Q: The target is a LysR family substrate-binding domain-containing protein from Microbacteriaceae.

Target sequence: MDVERFTIAFVTGVTLTRWTSAWQERHASVPLGFLPTFEDDQLAALLTREADIAFVRLPVESEGLSVIPLYVEQPMVVAQKGHAIEATDAVTLADLDGELRVDENLSPADAVELVAAAGGIVLLPQSVARLAARKDVVARPVTDAAETRIALVWRADDTTPEIEEFVGIVRGRTANSSRSVQPEPVAPKKAPPKPAVKKAKPITGRTRPRKPRRR

Starting minibinder: MKRLTFKSIKLKPGSKPSSEVTLTVSFTESPQGIQVFMKIKAGKKSMSSNKLITNEEEIKKRLEKIPLEPEIKEKIIKEFKKELKKYLSR

Backbone model:
Amino acid sequence: MDVERFTIAFVTGVTLTRWTSAWQERHASVPLGFLPTFEDDQLAALLTREADIAFVRLPVESEGLSVIPLYVEQPMVVAQKGHAIEATDAVTLADLDGELRVDENLSPADAVELVAAAGGIVLLPQSVARLAARKDVVARPVTDAAETRIALVWRADDTTPEIEEFVGIVRGRTANSSRSVQPEPVAPKKAPPKPAVKKAKPITGRTRPRKPRRR
Amino acid sequence: MKRLTFKSIKLKPGSKPSSEVTLTVSFTESPQGIQVFMKIKAGKKSMSSNKLITNEEEIKKRLEKIPLEPEIKEKIIKEFKKELKKYLSR
């Protein structure tokens, strides 16, 4: 009874627009669904089949899942305005030695609120630090901190033509992305062609990956 | 191990914790110096620092990075100096 839908889960900080725009251009008849997730529960929608595919921040429990690593994220330190990091363009972990650090796996918003109120620091991926930005904190790159990585995951035993098509879109664009920030303003090396190409191999699935008047 | 506890502190001029902010500072002797553990707790949220410190200049430098009231910093330094004196007299 419901319209067939391709549902994408995504963890805090992931921006989908460049990939979902390509999907909508090629597959306008397959509507997209979106489910935001948080790091403490990135896989629930996938495992309950509420989502078809998920963008996650590694590590995740990957048994039974297909995992494609995508891009690394710039680690950032967040501190109160007036903190010494404000006067710099970037810092090292040694520069942060002895600082009070947020202890628990707080949400990024809670962590930044604690930093704003009490001082100290928190390390966050750049995309997350941007979402949690406030007028009373600053963020700076940490040049030698461990990077995090965004990955695309789905149930390994349920790889559908729609999943393969979306993976193909993401892999074509991820090669040109150097950050987890905005869809790049840079010129893509490949114009996203209408996929006149693929029709030659129709799959017996229910939705056609390519669209409209192509057969 | 020696422990100081400061309740109802302010960490930043103009900030207001939701109920109380508590600072705990622990000094633990080790073979290499004095392990100084600091924890700030505000409700369920906390942050901490743990650092081996071997001289008075080092503790002062570390406290400069933390926006504590000067009276609290002085008490921490005073207690560190006591623990350092005991450590050095072994």

All structures and binding effects discussed here are computed, not measured.

Evaluate the effect of K45Y on the binder's affinity for the target.

A: No discernible effect is predicted, so the starting design remains the incumbent. On the binder's fourth strand, Lys45 lies against the target's Leu106, Asp110 and Leu114 and forms a salt bridge with Glu113. Tyrosine keeps only the Leu106 contact, suggesting the others are dispensable.

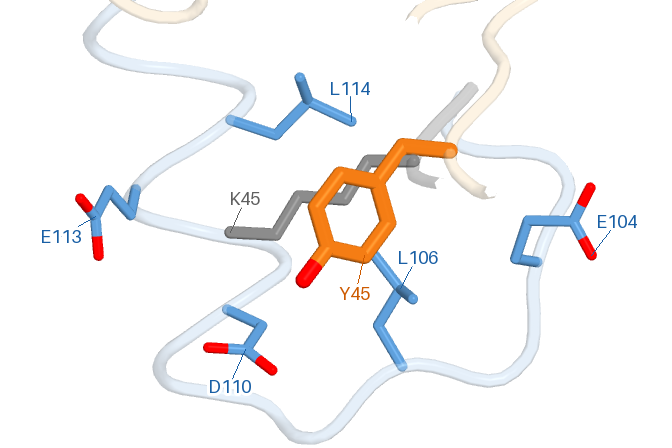
K45Y near the target's Asp110 and Glu113, with the old side chain gray, the new one orange and target residues blue. Dashes in these pictures mark polar contacts in a single prediction; the text follows the consensus of the predictions, so the two can differ.

Q: Verdict on M47L?

A: Beneficial, by prediction, and it becomes the incumbent. On the same strand, leucine retains methionine's contacts with the target's Leu100, Arg101, Val102, Leu114 and Gly120, giving up Val115 and Gly119. The binder's Ser46 gains hydrogen bonds to the target's Glu104. A shorter hydrophobic side chain may let the strand settle better.

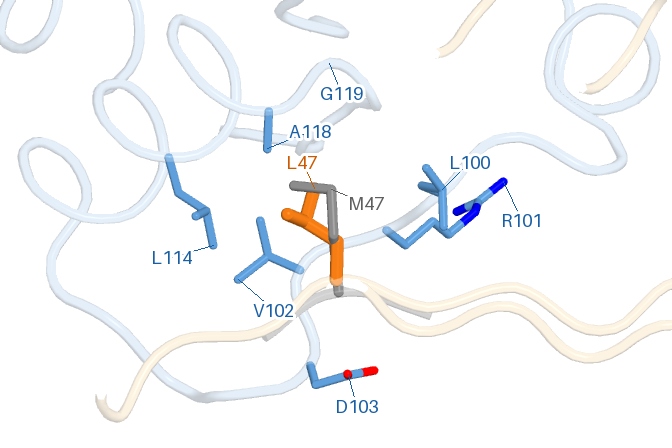
M47L beside the target's Leu100, Val102 and Leu114.

Q: Tell me what K39Y with S46N does to affinity.

A: The pair sharply lowers predicted affinity and is discarded. The binder's Lys39, on strand three, only grazes the target's Asp103, while Ser46 hydrogen-bonds to Asp103 and Glu104. The variant cannot be placed reliably on the target, so its contacts are unknown and neither substitution can be singled out.

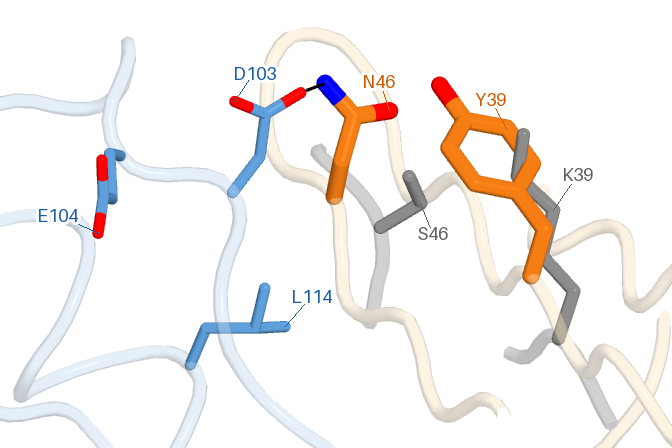
K39Y and S46N with the target's Asp103 and Glu104.

Q: How does A42V affect affinity?

A: Predicted affinity increases, making this the incumbent. On the binder's third strand, alanine scarcely reaches Leu114 in the target's helix. Valine rests against it, probably burying more hydrophobic surface.

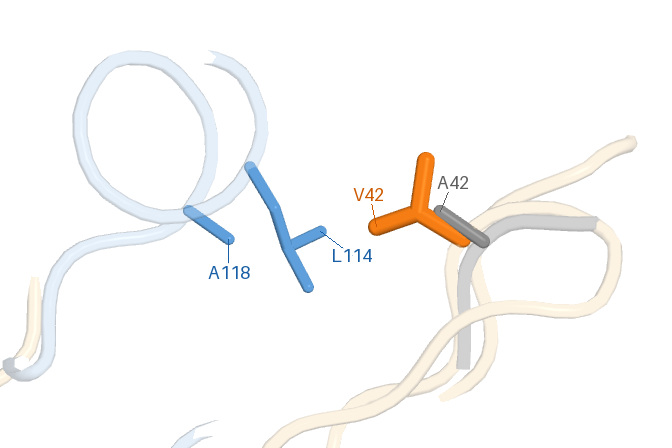
A42V beside the target's Leu114 and Ala118.

Q: Your verdict on S46M with P67K?

A: Detrimental in the model, so both are dropped. Methionine keeps the backbone hydrogen bond to the target's Asp103 but loses serine's other bonds to Asp103 and Glu104. In a binder loop, Pro67 touches the target's Ala118 and Gly119, whereas lysine finds no lasting partner. Either change could be responsible.

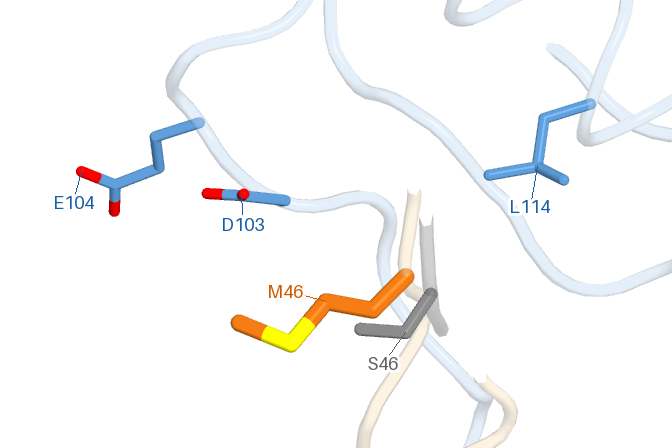
S46M near the target's Asp103 and Glu104.

Q: What does I76V do to affinity?

A: It leaves predicted affinity about unchanged, and the incumbent stands. Neither side chain at this position in the binder's second helix contacts the target consistently.

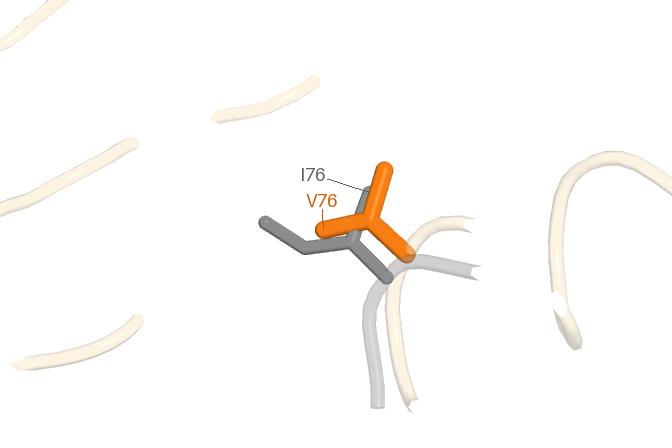
I76V, with no target residue near enough to draw.

Q: Evaluate K12P together with S46N.

A: Predicted affinity decreases greatly, and neither is kept. The binder's loop residue Lys12 hydrogen-bonds to the backbone of the target's Ala116 and touches Ala117. Proline cannot donate that bond and only brushes Ala117. Asn46 retains just the backbone link to the target's Asp103, so two regions lose contacts at once.

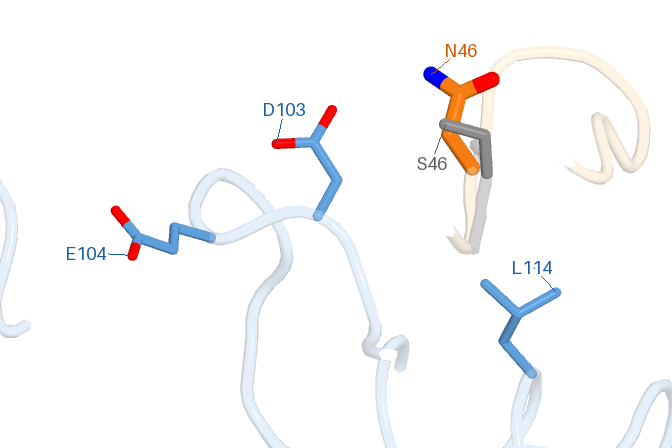
S46N near the target's Asp103 and Glu104.

Q: Verdict on M38L?

A: Neutral, as computed, and not adopted. From the binder's third strand, both side chains barely reach the target's Leu100, so little is at stake.

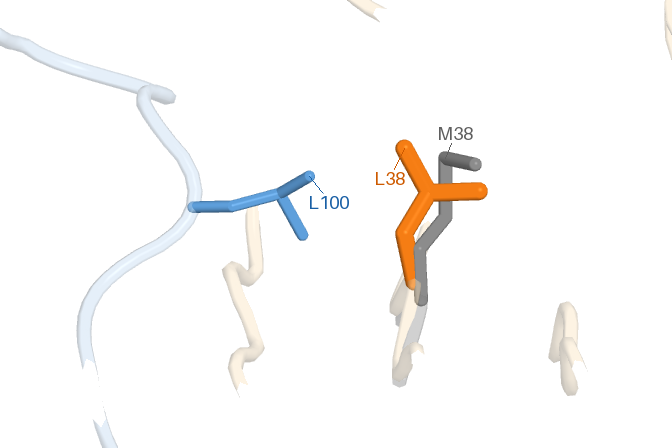
M38L near the target's Leu100.

Q: Tell me what S48I does to affinity.

A: It lowers predicted affinity, so serine stays. This fourth-strand binder residue still pairs its backbone with the target's Arg101, but a hydrogen bond to Asp103 becomes a nonpolar contact. A bulky hydrophobic group probably suits that carboxylate poorly.

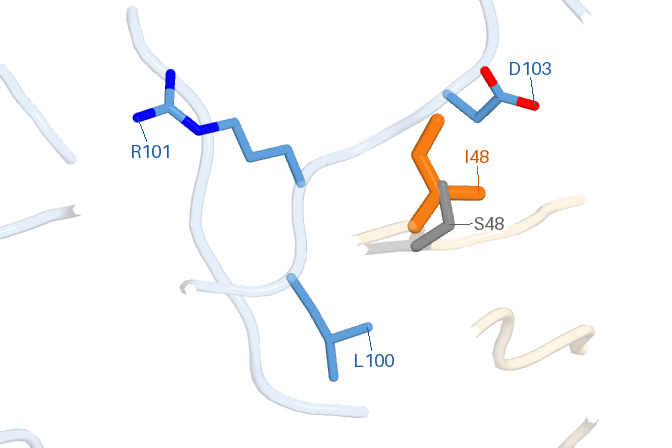
S48I beside the target's Arg101 and Asp103.

Q: What is the effect of S49R?

A: Affinity is expected to decrease, and the incumbent holds. The binder's Ser49, next along the strand, touches the target's Leu100 and hydrogen-bonds to the Gly98 backbone. Arginine spreads across Gly98, Glu99 and Leu100, but loses that bond and brings positive charge near the target's Arg101, which plausibly repels it.

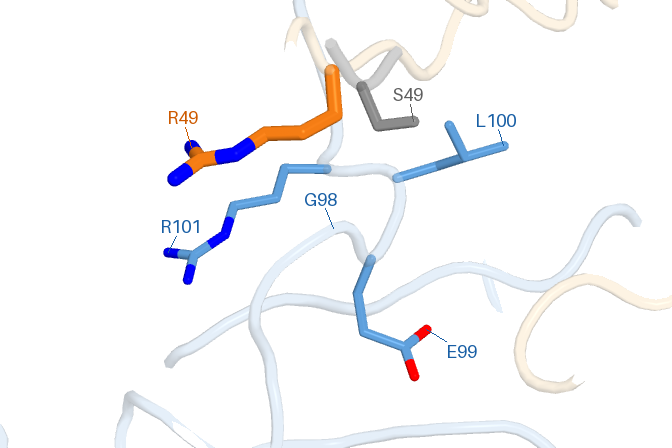
S49R near the target's Gly98, Leu100 and Arg101.

Q: And the verdict on S46Y?

A: Detrimental, the prediction says, so it is set aside. Tyrosine keeps the backbone pairing with the target's Asp103 and leans on that residue, but serine's other bonds to Asp103 and Glu104 vanish, as does the bond from the binder's Ser48 to Asp103. As a lone substitution, it suggests this acidic spot prefers something small and polar.

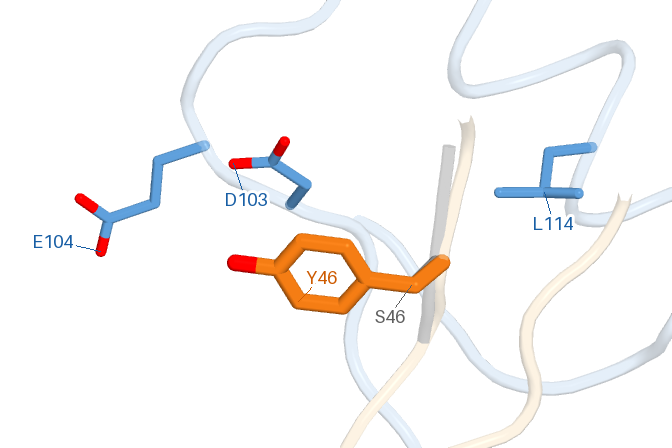
S46Y beside the target's Asp103 and Glu104.

Q: What do I59M, R62Q and I76V together do to affinity?

A: They raise predicted affinity, and all enter the incumbent. In the binder's first helix, Arg62 hardly meets the target's Gly98, whereas glutamine sits against it and hydrogen-bonds to its backbone. Positions 59 and 76 have no persistent target contact before or after. Gln62 offers a plausible explanation, and I76V alone appears neutral, but Met59 may contribute.

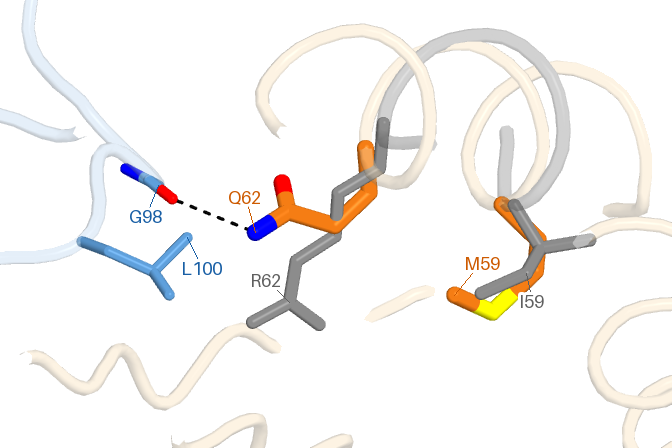
R62Q and I59M with the target's Gly98 and Leu100.

Q: Evaluate the combination of S46N, Q62N and K65L.

A: Modelled affinity decreases, so none is retained. Asn46 again keeps only the backbone bond to the target's Asp103. In the binder's first helix, the shorter Asn62 loses the hydrogen bond to the target's Gly98, and Leu65 still touches Gly98 and Glu99 but cannot form lysine's salt bridge with Glu99. These losses cannot be weighed separately.

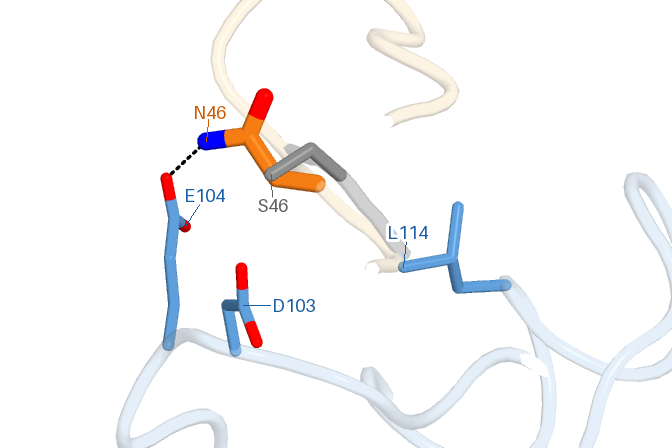
S46N with the target's Asp103, Glu104 and Leu114.

Q: Verdict on L47Y?

A: Strongly detrimental in the prediction, and discarded. The binder's Leu47 nestles among the target's Leu100, Val102 and Leu114. With tyrosine, no dependable bound arrangement emerges, perhaps because the ring is too large for that space.

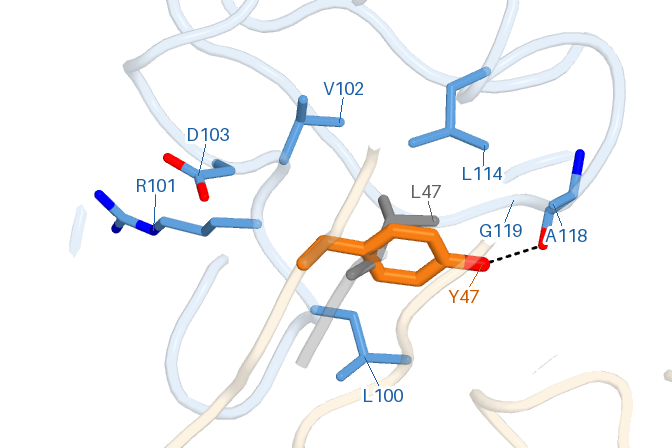
L47Y with the target's Leu100, Val102 and Leu114.

Q: Tell me what L11V does to affinity.

A: It leaves computed affinity much the same and is not carried forward. Either side chain in this binder loop rests on the target's Ala118. The binder's Lys12 gains a salt bridge to the target's Asp136, without evident benefit.

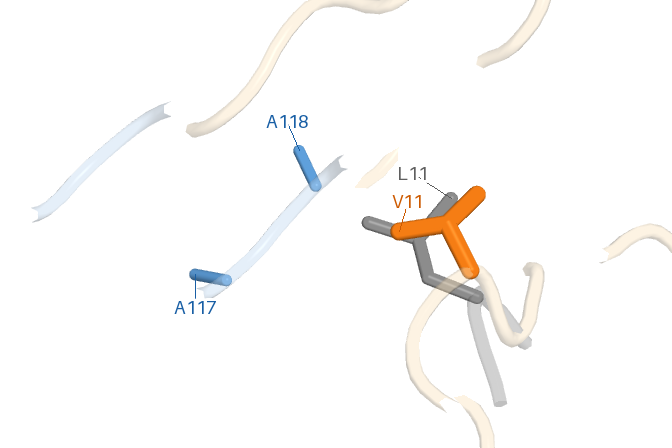
L11V beside the target's Ala117 and Ala118.

Q: How do L47A and P67Y together affect affinity?

A: Predicted affinity increases, and the pair joins the incumbent. Ala47 keeps only the target's Leu100 and Val102 as partners, and Tyr67 loses proline's glancing contacts with Gln80 and Ala118. The binder's Leu11 gains contact with the target's Ala117, and Lys45 a salt bridge with Asp110, yet Ser46 keeps only its backbone bond to Asp103. The contacts do not readily explain the gain, and neither substitution is isolated.

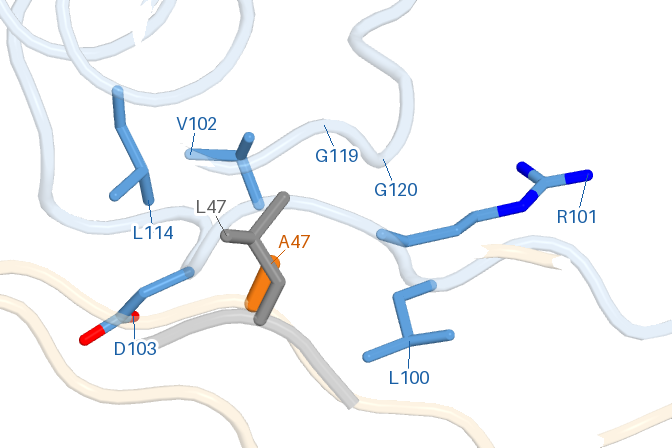
L47A beside the target's Leu100 and Val102.

Q: Verdict on L11V with A47V?

A: Neutral by prediction, so the incumbent stays. Val47 adds contacts with the target's Arg101 and Leu114, while Val11 keeps Ala118 but loses Ala117. The binder's Ser46 recovers hydrogen bonds as Lys45 loses its salt bridges, so gains and losses may cancel.

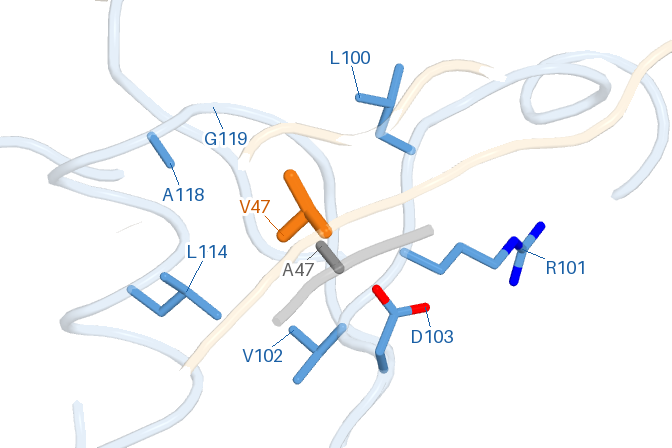
A47V among the target's Leu100, Val102 and Leu114.

Q: What does S49A do to affinity?

A: It leaves expected affinity essentially unchanged, and serine is kept. In this incumbent the binder's Ser49 simply touches the target's Leu100, which alanine does too, so the hydroxyl seems unnecessary.

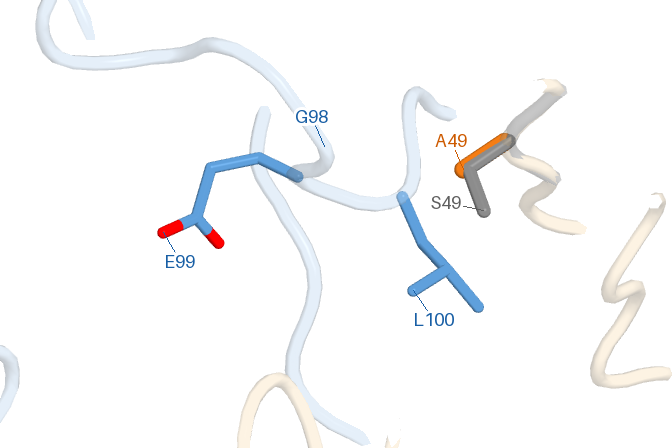
S49A beside the target's Leu100.

Q: Which design is best overall, and what does this target want from a binder?

A: The best carries A42V, M47A, I59M, R62Q, P67Y and I76V. It is predicted to bind far better than the starting design, with a confidently modelled interface.

Final sequence: MKRLTFKSIKLKPGSKPSSEVTLTVSFTESPQGIQVFMKIKVGKKSASSNKLITNEEEMKKQLEKIYLEPEIKEKVIKEFKKELKKYLSR

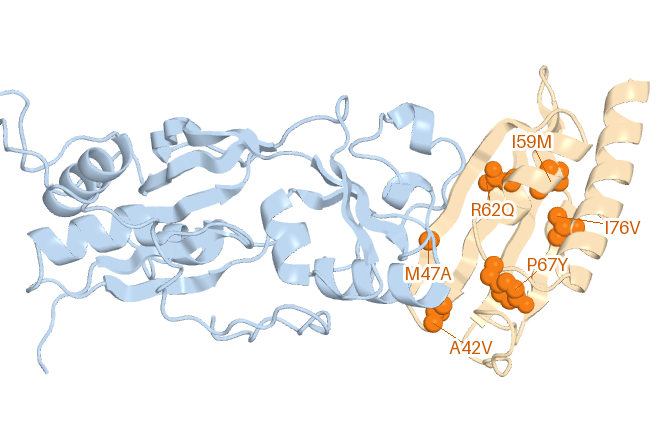
The final complex, target pale blue and binder pale orange, with side chains that differ from the start as orange spheres.

The predictions favor a binder strand paired with the target's loop, the backbones of binder residues 46 and 48 bonding to Asp103 and Arg101. Serine is preferred at both, although its side-chain hydrogen bonds do not persist in the final model. Between them, position 47 suits a compact aliphatic side chain facing the target's Leu100 and Val102, and a small residue suffices at 49.

Around that strand, the models favor valine at binder position 42 against the target's Leu114. The binder's Ile40 and Ile66 cover Leu100, and Leu11 meets Ala117 and Ala118. At the rim, the binder's Gln62 bonds to the target's Gly98 backbone, while Lys45, Lys51 and Lys65 pair with acidic target residues, though Lys45 appears replaceable.

The predictions argue against tyrosine at binder positions 46 and 47, isoleucine at 48, and arginine at 49, close to the target's Arg101. Asparagine and methionine at 46 are also suspect, though they appear only alongside other substitutions.